The binder covered a surface of helices and loops on its target, a probable redox protein of the C_GCAxxG_C_C family from Bacillota. Small and nonpolar residues lay there alongside lysines, arginines and a histidine.

Target sequence: MDELLLRSHELRDDPEVHYNCAQGVFIPFAEKKGLTKQQAFDIAQNFGGGMRAGMTCGAITGGLMALGLYGVGEPKDAVAFIQKISSLHGGRTQCRDLLAAEVTSKEQKKPHCDGMVYEAVEVVEEMLRERGIEI

Starting binder, a 67-residue minibinder: SESEEEFEEVLEEVVELMEEDGLTPEEFARFLKEQGYNIEELTAQELRGLFLMYLEMVEEEESRKKR

Modelled complex:
Amino acid sequence: MDELLLRSHELRDDPEVHYNCAQGVFIPFAEKKGLTKQQAFDIAQNFGGGMRAGMTCGAITGGLMALGLYGVGEPKDAVAFIQKISSLHGGRTQCRDLLAAEVTSKEQKKPHCDGMVYEAVEVVEEMLRERGIEI
Amino acid sequence: SESEEEFEEVLEEVVELMEEDGLTPEEFARFLKEQGYNIEELTAQELRGLFLMYLEMVEEEESRKKR
């Protein structure tokens, strides 16, 4: 498990602080770019819970924030990232749709959301490597 | 119809899950209305997905209160 994935796991498994999906993806990348944990926490906080309204999954918006922070901001790159994630989930991107389709019990919510977070971290890392961008 | 029966089964499931966490149907309904949802227009899948998302937000708020 690489450094960013380890950091994301650490955040998501924190027994005292709840880091939402967007924070779980964004904070590791932001810290490597020189932001403090608190700065990254605040930037990403409103994107959890599908922008607090069941809309676009926080792992997706968190990943888009990470890409933008590292200079990957062309529309085609955003679309590619979204499609890499959504193609693994029946074309779904909305928090409410992903949860409805993939979570069959309350106990499966956190494993599902964690899986989305770690998947997004890996896809961001892949896209940065493909473009020769050092993390 | 089966669609109506499916909705009622999901609603019962959601209410039972709320009671386990000390949440009320009224709080959840208020949350949905504040987000702009018309509860009567939601499908069973949408209702369940939104409830699961609501749980995430409740947990986040509880975490904020502890800080």

The binder's third helix made most of the contacts, reaching the target's Cys95, Arg96 and Leu99 as well as the loops bearing His18 and Arg52. Its first helix met the target's Lys106. All structures and binding outcomes described here were computed, and none was measured.

## Variant 1: position 53

The first substitution was methionine 53 to isoleucine, in the binder's third helix. The methionine had rested against the target's Gly49, Ala53, Gly54 and Cys95. Carrying isoleucine, the binder was predicted to bind much like the starting design, which remained the current lead.

Ile53 kept the target's Gly49 and Cys95 but traded Ala53 and Gly54 for Leu99. One set of nonpolar contacts apparently made up for another.

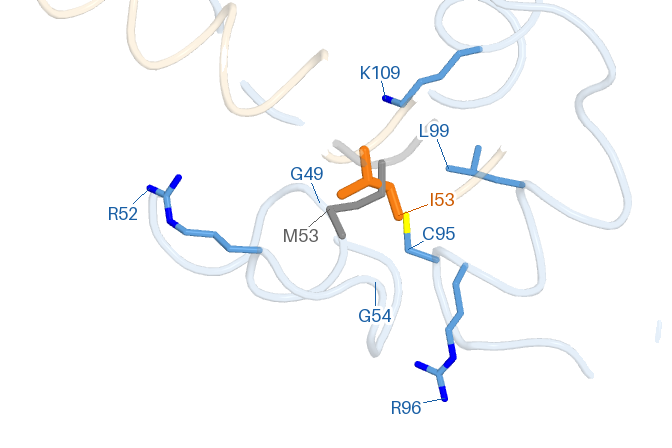
Methionine 53 to isoleucine, with the old side chain in gray, the new one in orange, and target residues including Gly49, Cys95 and Leu99 in blue. Only one of the repeated predictions is pictured each time, with dashes for its possible hydrogen bonds; a bond that most other predictions lack is treated as absent in the text.

## Variant 2: positions 56 and 57

This variant combined glutamate 56 to methionine with methionine 57 to aspartate. Glu56 had formed a hydrogen bond to the target's His18 and a salt bridge with its Lys109, while Met57 lay against the target's Arg52. Relative to the current lead, the pair was predicted to strongly disfavor complex formation, and it was dropped.

The binder could not be placed reliably on the target. Losing the glutamate's polar partners or putting a charge at a packing position could each have been costly, but their effects could not be separated.

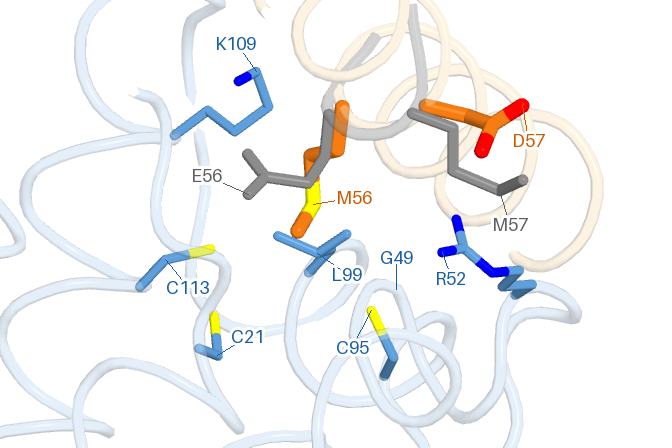
Glutamate 56 to methionine and methionine 57 to aspartate, with target residues including Arg52 and Lys109.

## Variant 3: position 60

Next came glutamate 60 to leucine. This third-helix glutamate had touched the target's His18, hydrogen-bonded to its Asn20 and paired with its Arg52. With leucine, the binder ended up binding far worse in the prediction, so Glu60 stayed.

No dependable bound arrangement emerged. A leucine side chain offers neither charge nor hydrogen bonds, so it probably suited this polar patch poorly.

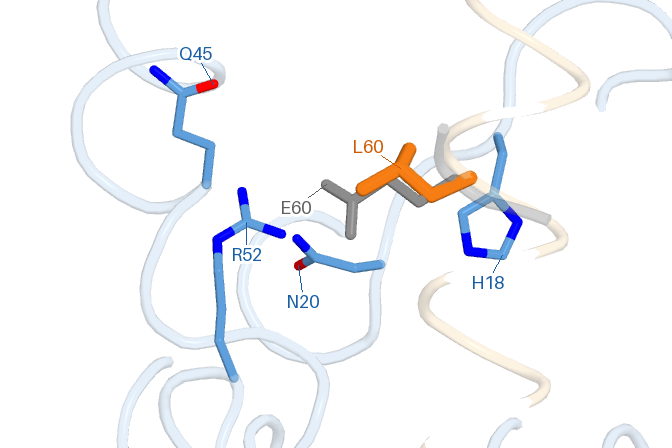
Glutamate 60 to leucine, laid onto the earlier design's pose, with the target's His18, Asn20, Gln45 and Arg52.

## Variant 4: position 17

In the first helix, the substitution was leucine 17 to tyrosine. The leucine had leaned on the target's Lys106. Carrying tyrosine, the design was expected to be a stronger binder, and it became the current lead.

Tyr17 still lay against that lysine and added a hydrogen bond to its backbone. The likely advantage was that tyrosine combines a ring for packing with a hydroxyl for hydrogen bonding.

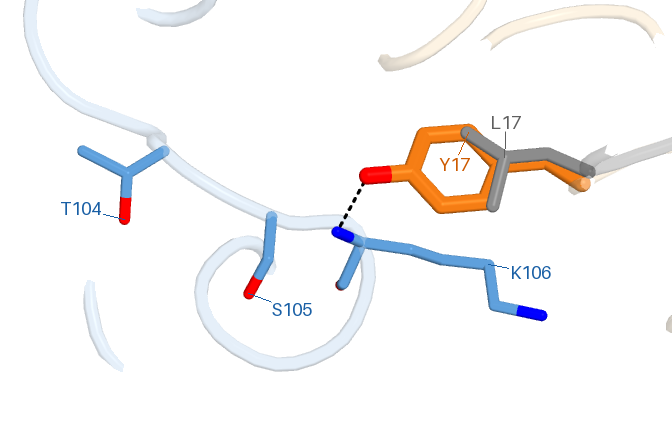
Leucine 17 to tyrosine, with the target's Thr104, Ser105 and Lys106.

## Variant 5: positions 35 and 63

Glutamine 35 to lysine was paired with serine 63 to glutamine. Gln35, in the second helix, had only grazed the target's Arg52 and Ala53. Ser63 had touched the target's His18 and hydrogen-bonded to its backbone. Relative to the current lead, the pair seemed to disfavor the modelled complex and was not kept.

Lys35 settled against both target neighbors and bonded to the Arg52 backbone. However, Gln63 lacked the serine's hydrogen bond, and the binder's Glu60 lost its bond to the target's Asn20. These losses may have outweighed the gains, though neither substitution was tested alone.

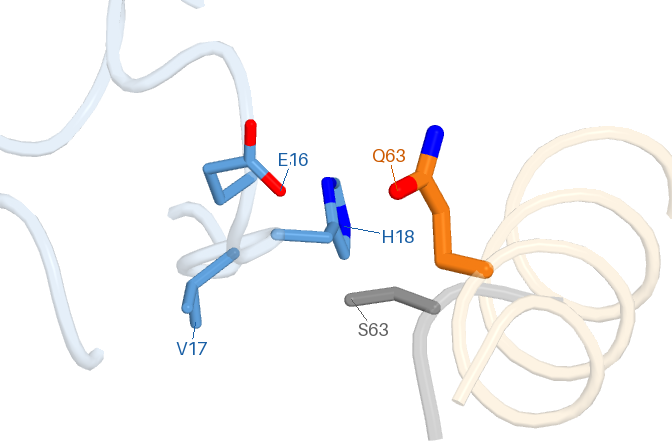
Serine 63 to glutamine, with the target's Glu16, Val17 and His18.

## Variant 6: position 49

The substitution here was glycine 49 to alanine, in the binder's third helix. The glycine had scarcely reached the target's Arg96, Leu99 and Ala100. With alanine, the binder ended up with better predicted binding and became the current lead.

The new methyl group sat against the target's Leu99 and Ala100. It plausibly filled a small gap, and alanine also favors a helix more than glycine does. Among other shifts, the binder's Gln35 gained a hydrogen bond to the target's backbone, while the binder's Tyr37 and Arg48 lost theirs.

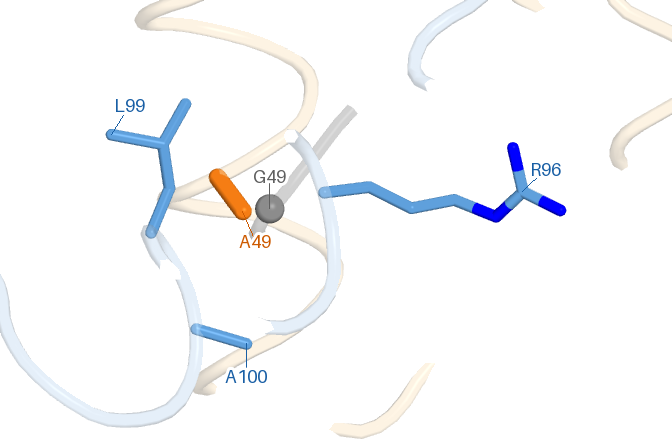
Glycine 49 to alanine, with the target's Arg96, Leu99 and Ala100.

## Variant 7: positions 20 and 53

This variant joined glutamate 20 to aspartate with methionine 53 to tyrosine. Glu20 had formed a salt bridge with the target's Lys106, and Met53 by now lay against the target's Gly54 and Arg96. Carrying both, the design was predicted to be a far weaker binder and was set aside.

Its position on the target was too uncertain to read contacts from. Tyrosine may have been too bulky where methionine and isoleucine both fitted, or the shorter aspartate may have fallen short of the lysine.

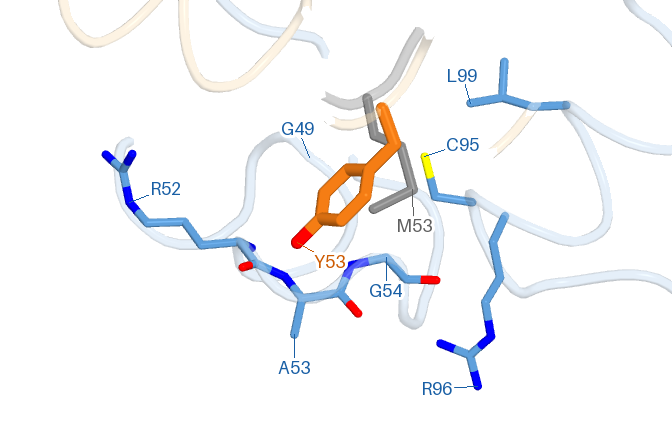
Methionine 53 to tyrosine, with target residues including Gly54, Cys95 and Arg96.

## Variant 8: position 35

Glutamine 35 to asparagine shortened a side chain that had hydrogen-bonded to the backbone of the target's Arg52. Relative to the current lead, it seemed to leave computed complex formation unaffected, and Gln35 stayed.

Asn35 only brushed the target's Arg52 and Ala53, while the binder's Tyr37 moved its hydrogen bond from the target's Arg96 to the Ala53 backbone. The glutamine's bond was apparently either minor or compensated.

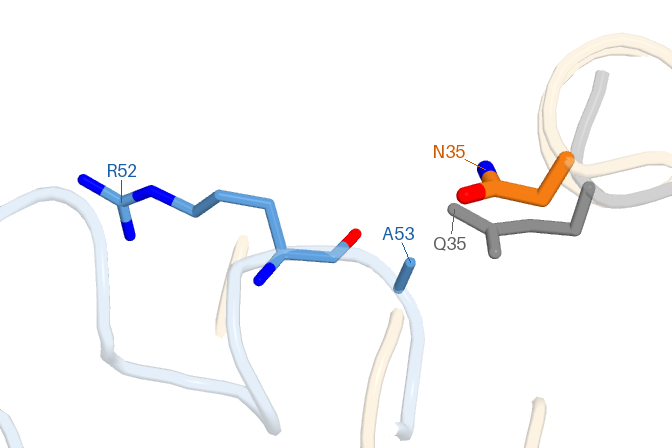
Glutamine 35 to asparagine, with the target's Arg52 and Ala53.

## Variant 9: positions 35 and 46

Glutamine 35 to asparagine returned alongside glutamate 46 to glutamine. Gln35 had bonded to the target's Arg52 backbone, and Glu46 had hardly met the target's Ala100. With this pair, the binder ended up binding about as well as before in the prediction, and neither was adopted.

Asn35 again gave up the hydrogen bond, and Gln46 stayed at the fringe, suggesting that neither position contributed much.

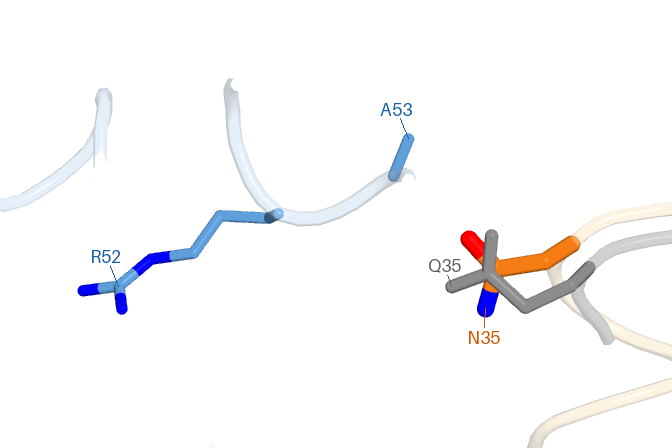
Glutamine 35 to asparagine, beside the target's Arg52 and Ala53.

## Variant 10: positions 37 and 66

The substitutions were tyrosine 37 to isoleucine and lysine 66 to arginine. Tyr37, in a binder loop, had hydrogen-bonded to the target's Arg96, while Lys66, late in the third helix, had no consistent partner. Carrying both, the design was computed to be a stronger binder and became the current lead.

Ile37 only skimmed the target's Arg96, as Arg66 did the target's Glu16. The binder's Glu60 gained a hydrogen bond to the target's Asn20, but the contacts did not clearly explain the improvement or show which substitution caused it.

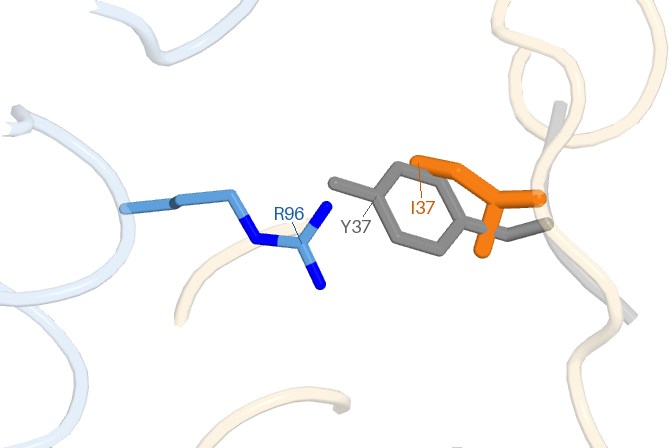
Tyrosine 37 to isoleucine, with the target's Arg96.

## Variant 11: position 21

Aspartate 21 to glutamine altered a first-helix residue that had formed a salt bridge with the target's Lys106. Relative to the current lead, it was predicted to disfavor complex formation, so Asp21 was retained.

Gln21 found no lasting contact. The target's Lys106 also lost its salt bridge with the binder's Glu20, its backbone bond with Tyr17 and its packing with Leu55. The aspartate's charge probably helped hold this whole cluster together.

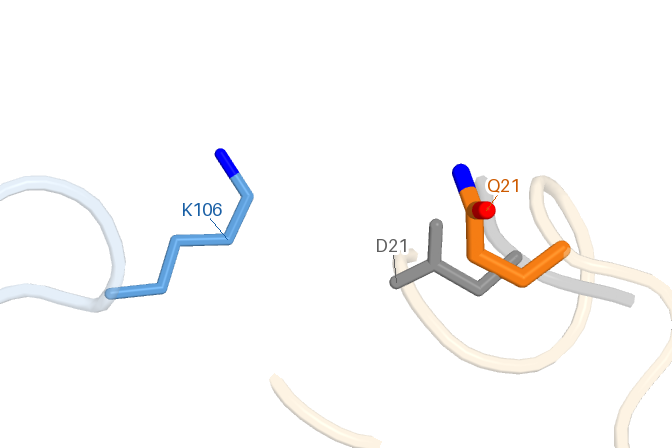
Aspartate 21 to glutamine, with the target's Lys106.

## Variant 12: positions 50 and 53

Leucine 50 to glutamate came with methionine 53 to isoleucine. Both old residues had lain against the target's Arg96, and the methionine also touched its Gly54 and Cys95. With this pair, the binder ended up with better modelled binding and became the current lead.

Glu50 formed a salt bridge with the target's Arg96, and Ile53 nestled against the target's Cys95, Arg96 and Leu99. The binder's Glu60 lost its contacts with the target's His18 and Asn20. Since isoleucine alone had made little difference earlier, the new charge pair was a tempting explanation, but the background had changed and Glu50 was never tested alone.

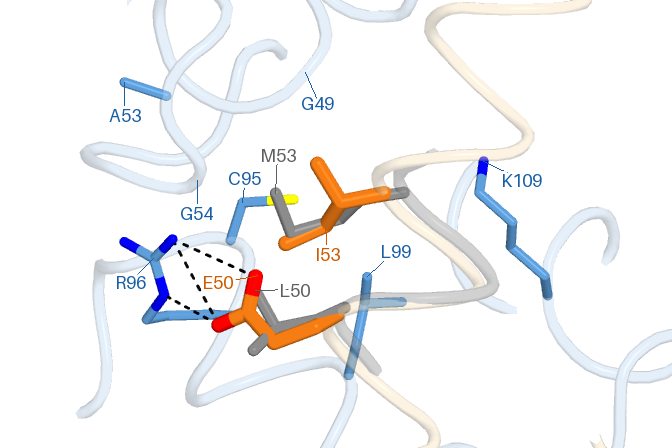
Leucine 50 to glutamate and methionine 53 to isoleucine, with target residues including Cys95, Arg96 and Leu99.

## Variant 13: position 57

Methionine 57 to phenylalanine replaced a side chain resting on the target's Arg52. Carrying phenylalanine, the binder was expected to bind no differently from the current lead, which kept Met57.

The ring lay against the same arginine and found no new partner, so either nonpolar side chain seemed adequate.

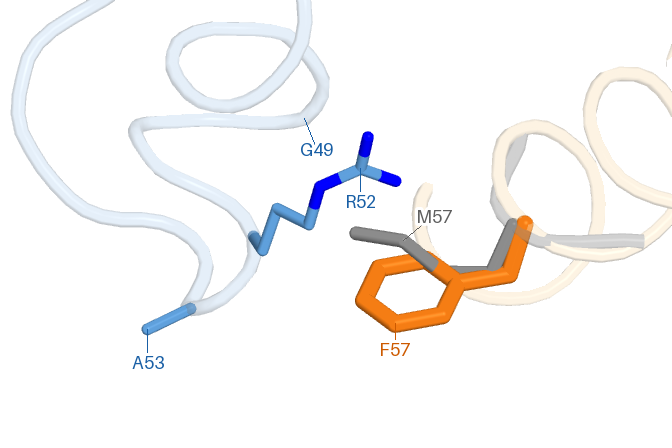
Methionine 57 to phenylalanine, with the target's Gly49, Arg52 and Ala53.

## Variant 14: position 35

Glutamine 35 to asparagine was tried in the newer background, where Gln35 still bonded to the target's Arg52 backbone. Relative to the current lead, it left predicted complex formation about the same and was not kept.

Asn35 once more made only glancing contact, reinforcing the inference that this hydrogen bond was dispensable.

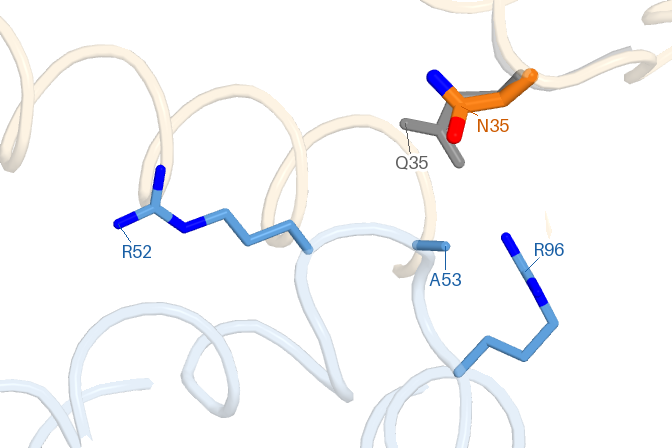
Glutamine 35 to asparagine, with the target's Arg52, Ala53 and Arg96.

## Variant 15: positions 45 and 46

Early in the binder's third helix, glutamine 45 to proline accompanied glutamate 46 to glutamine. Gln45 had rested on the target's Ala100, which Glu46 only grazed. With both, the binder ended up with about the same computed binding, and the current lead stood.

The new residues met that alanine much as before. Proline usually disrupts helices but is often tolerated near their beginning, which may have applied here.

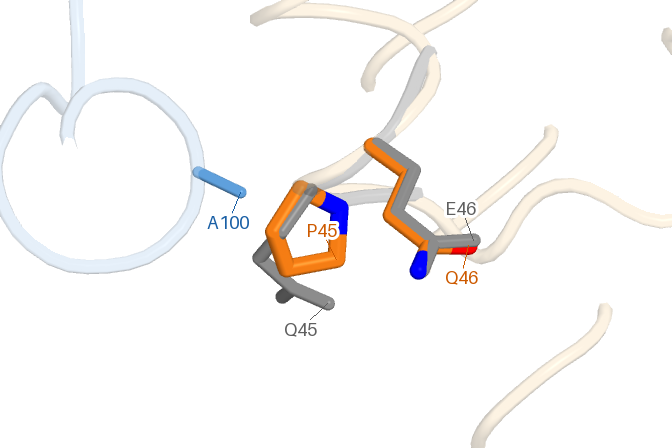
Glutamine 45 to proline and glutamate 46 to glutamine, with the target's Ala100.

## Variant 16: position 46

Glutamate 46 to glutamine was then made alone, at a residue in faint contact with the target's Ala100. Carrying it, the binder was predicted to match the current lead, and Glu46 stayed.

Gln46 was equally peripheral, so the charge there probably mattered little.

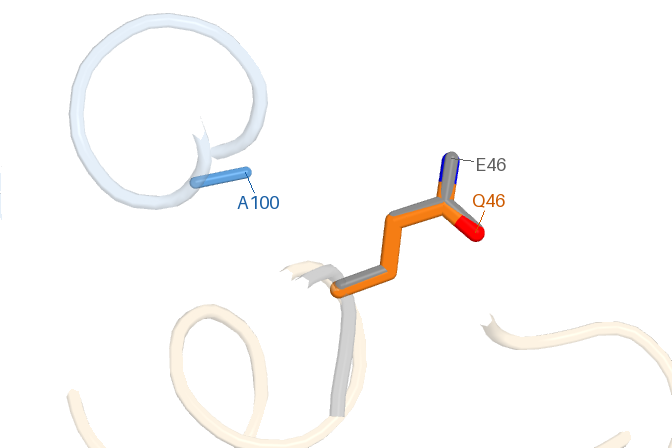
Glutamate 46 to glutamine, with the target's Ala100.

## The resulting design and the target's preferences

The best design overall was variant 12: SESEEEFEEVLEEVVEYMEEDGLTPEEFARFLKEQGINIEELTAQELRAEFLIYLEMVEEEESRKRR

It carried Tyr17, Ile37, Ala49, Glu50, Ile53 and Arg66 in place of the original residues. Its interface was confidently modelled, and its predicted binding was far better than that of the starting design.

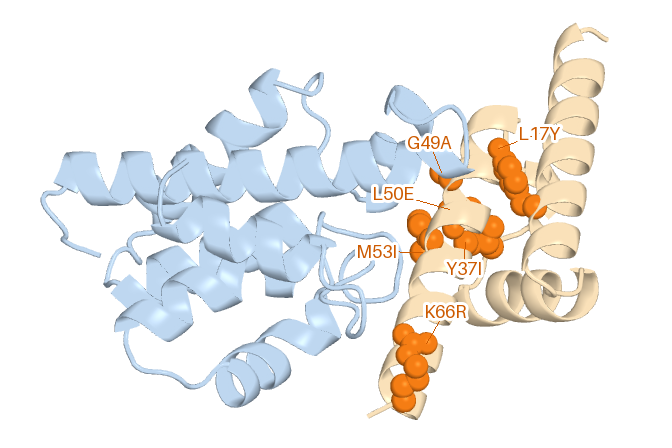
The whole final complex, with the target in pale blue, the binder in pale orange, and side chains that differ from the start as orange spheres.

The predictions favored acidic side chains facing the target's positive charges: the binder's Glu20 and Asp21 at the target's Lys106, Glu50 at its Arg96, Glu56 at its Lys109 and Glu60 at its Arg52. Around the target's Cys95, Leu99 and Ala100, they favored modest nonpolar side chains, with alanine at binder position 49 and isoleucine or methionine at 53. They also favored residues that both packed and hydrogen-bonded to the target's backbone, namely Tyr17 and, less certainly, Ser63. Binder positions 35, 45 and 46 tolerated some change, and 57 accepted methionine or phenylalanine.

The predictions argued most directly against replacing the binder's Asp21 or Glu60 with an uncharged residue. On the evidence of paired substitutions only, they also cautioned against shortening Glu20, placing a bulky ring at 53, removing the charge at 56, adding one at 57, or combining lysine at 35 with glutamine at 63.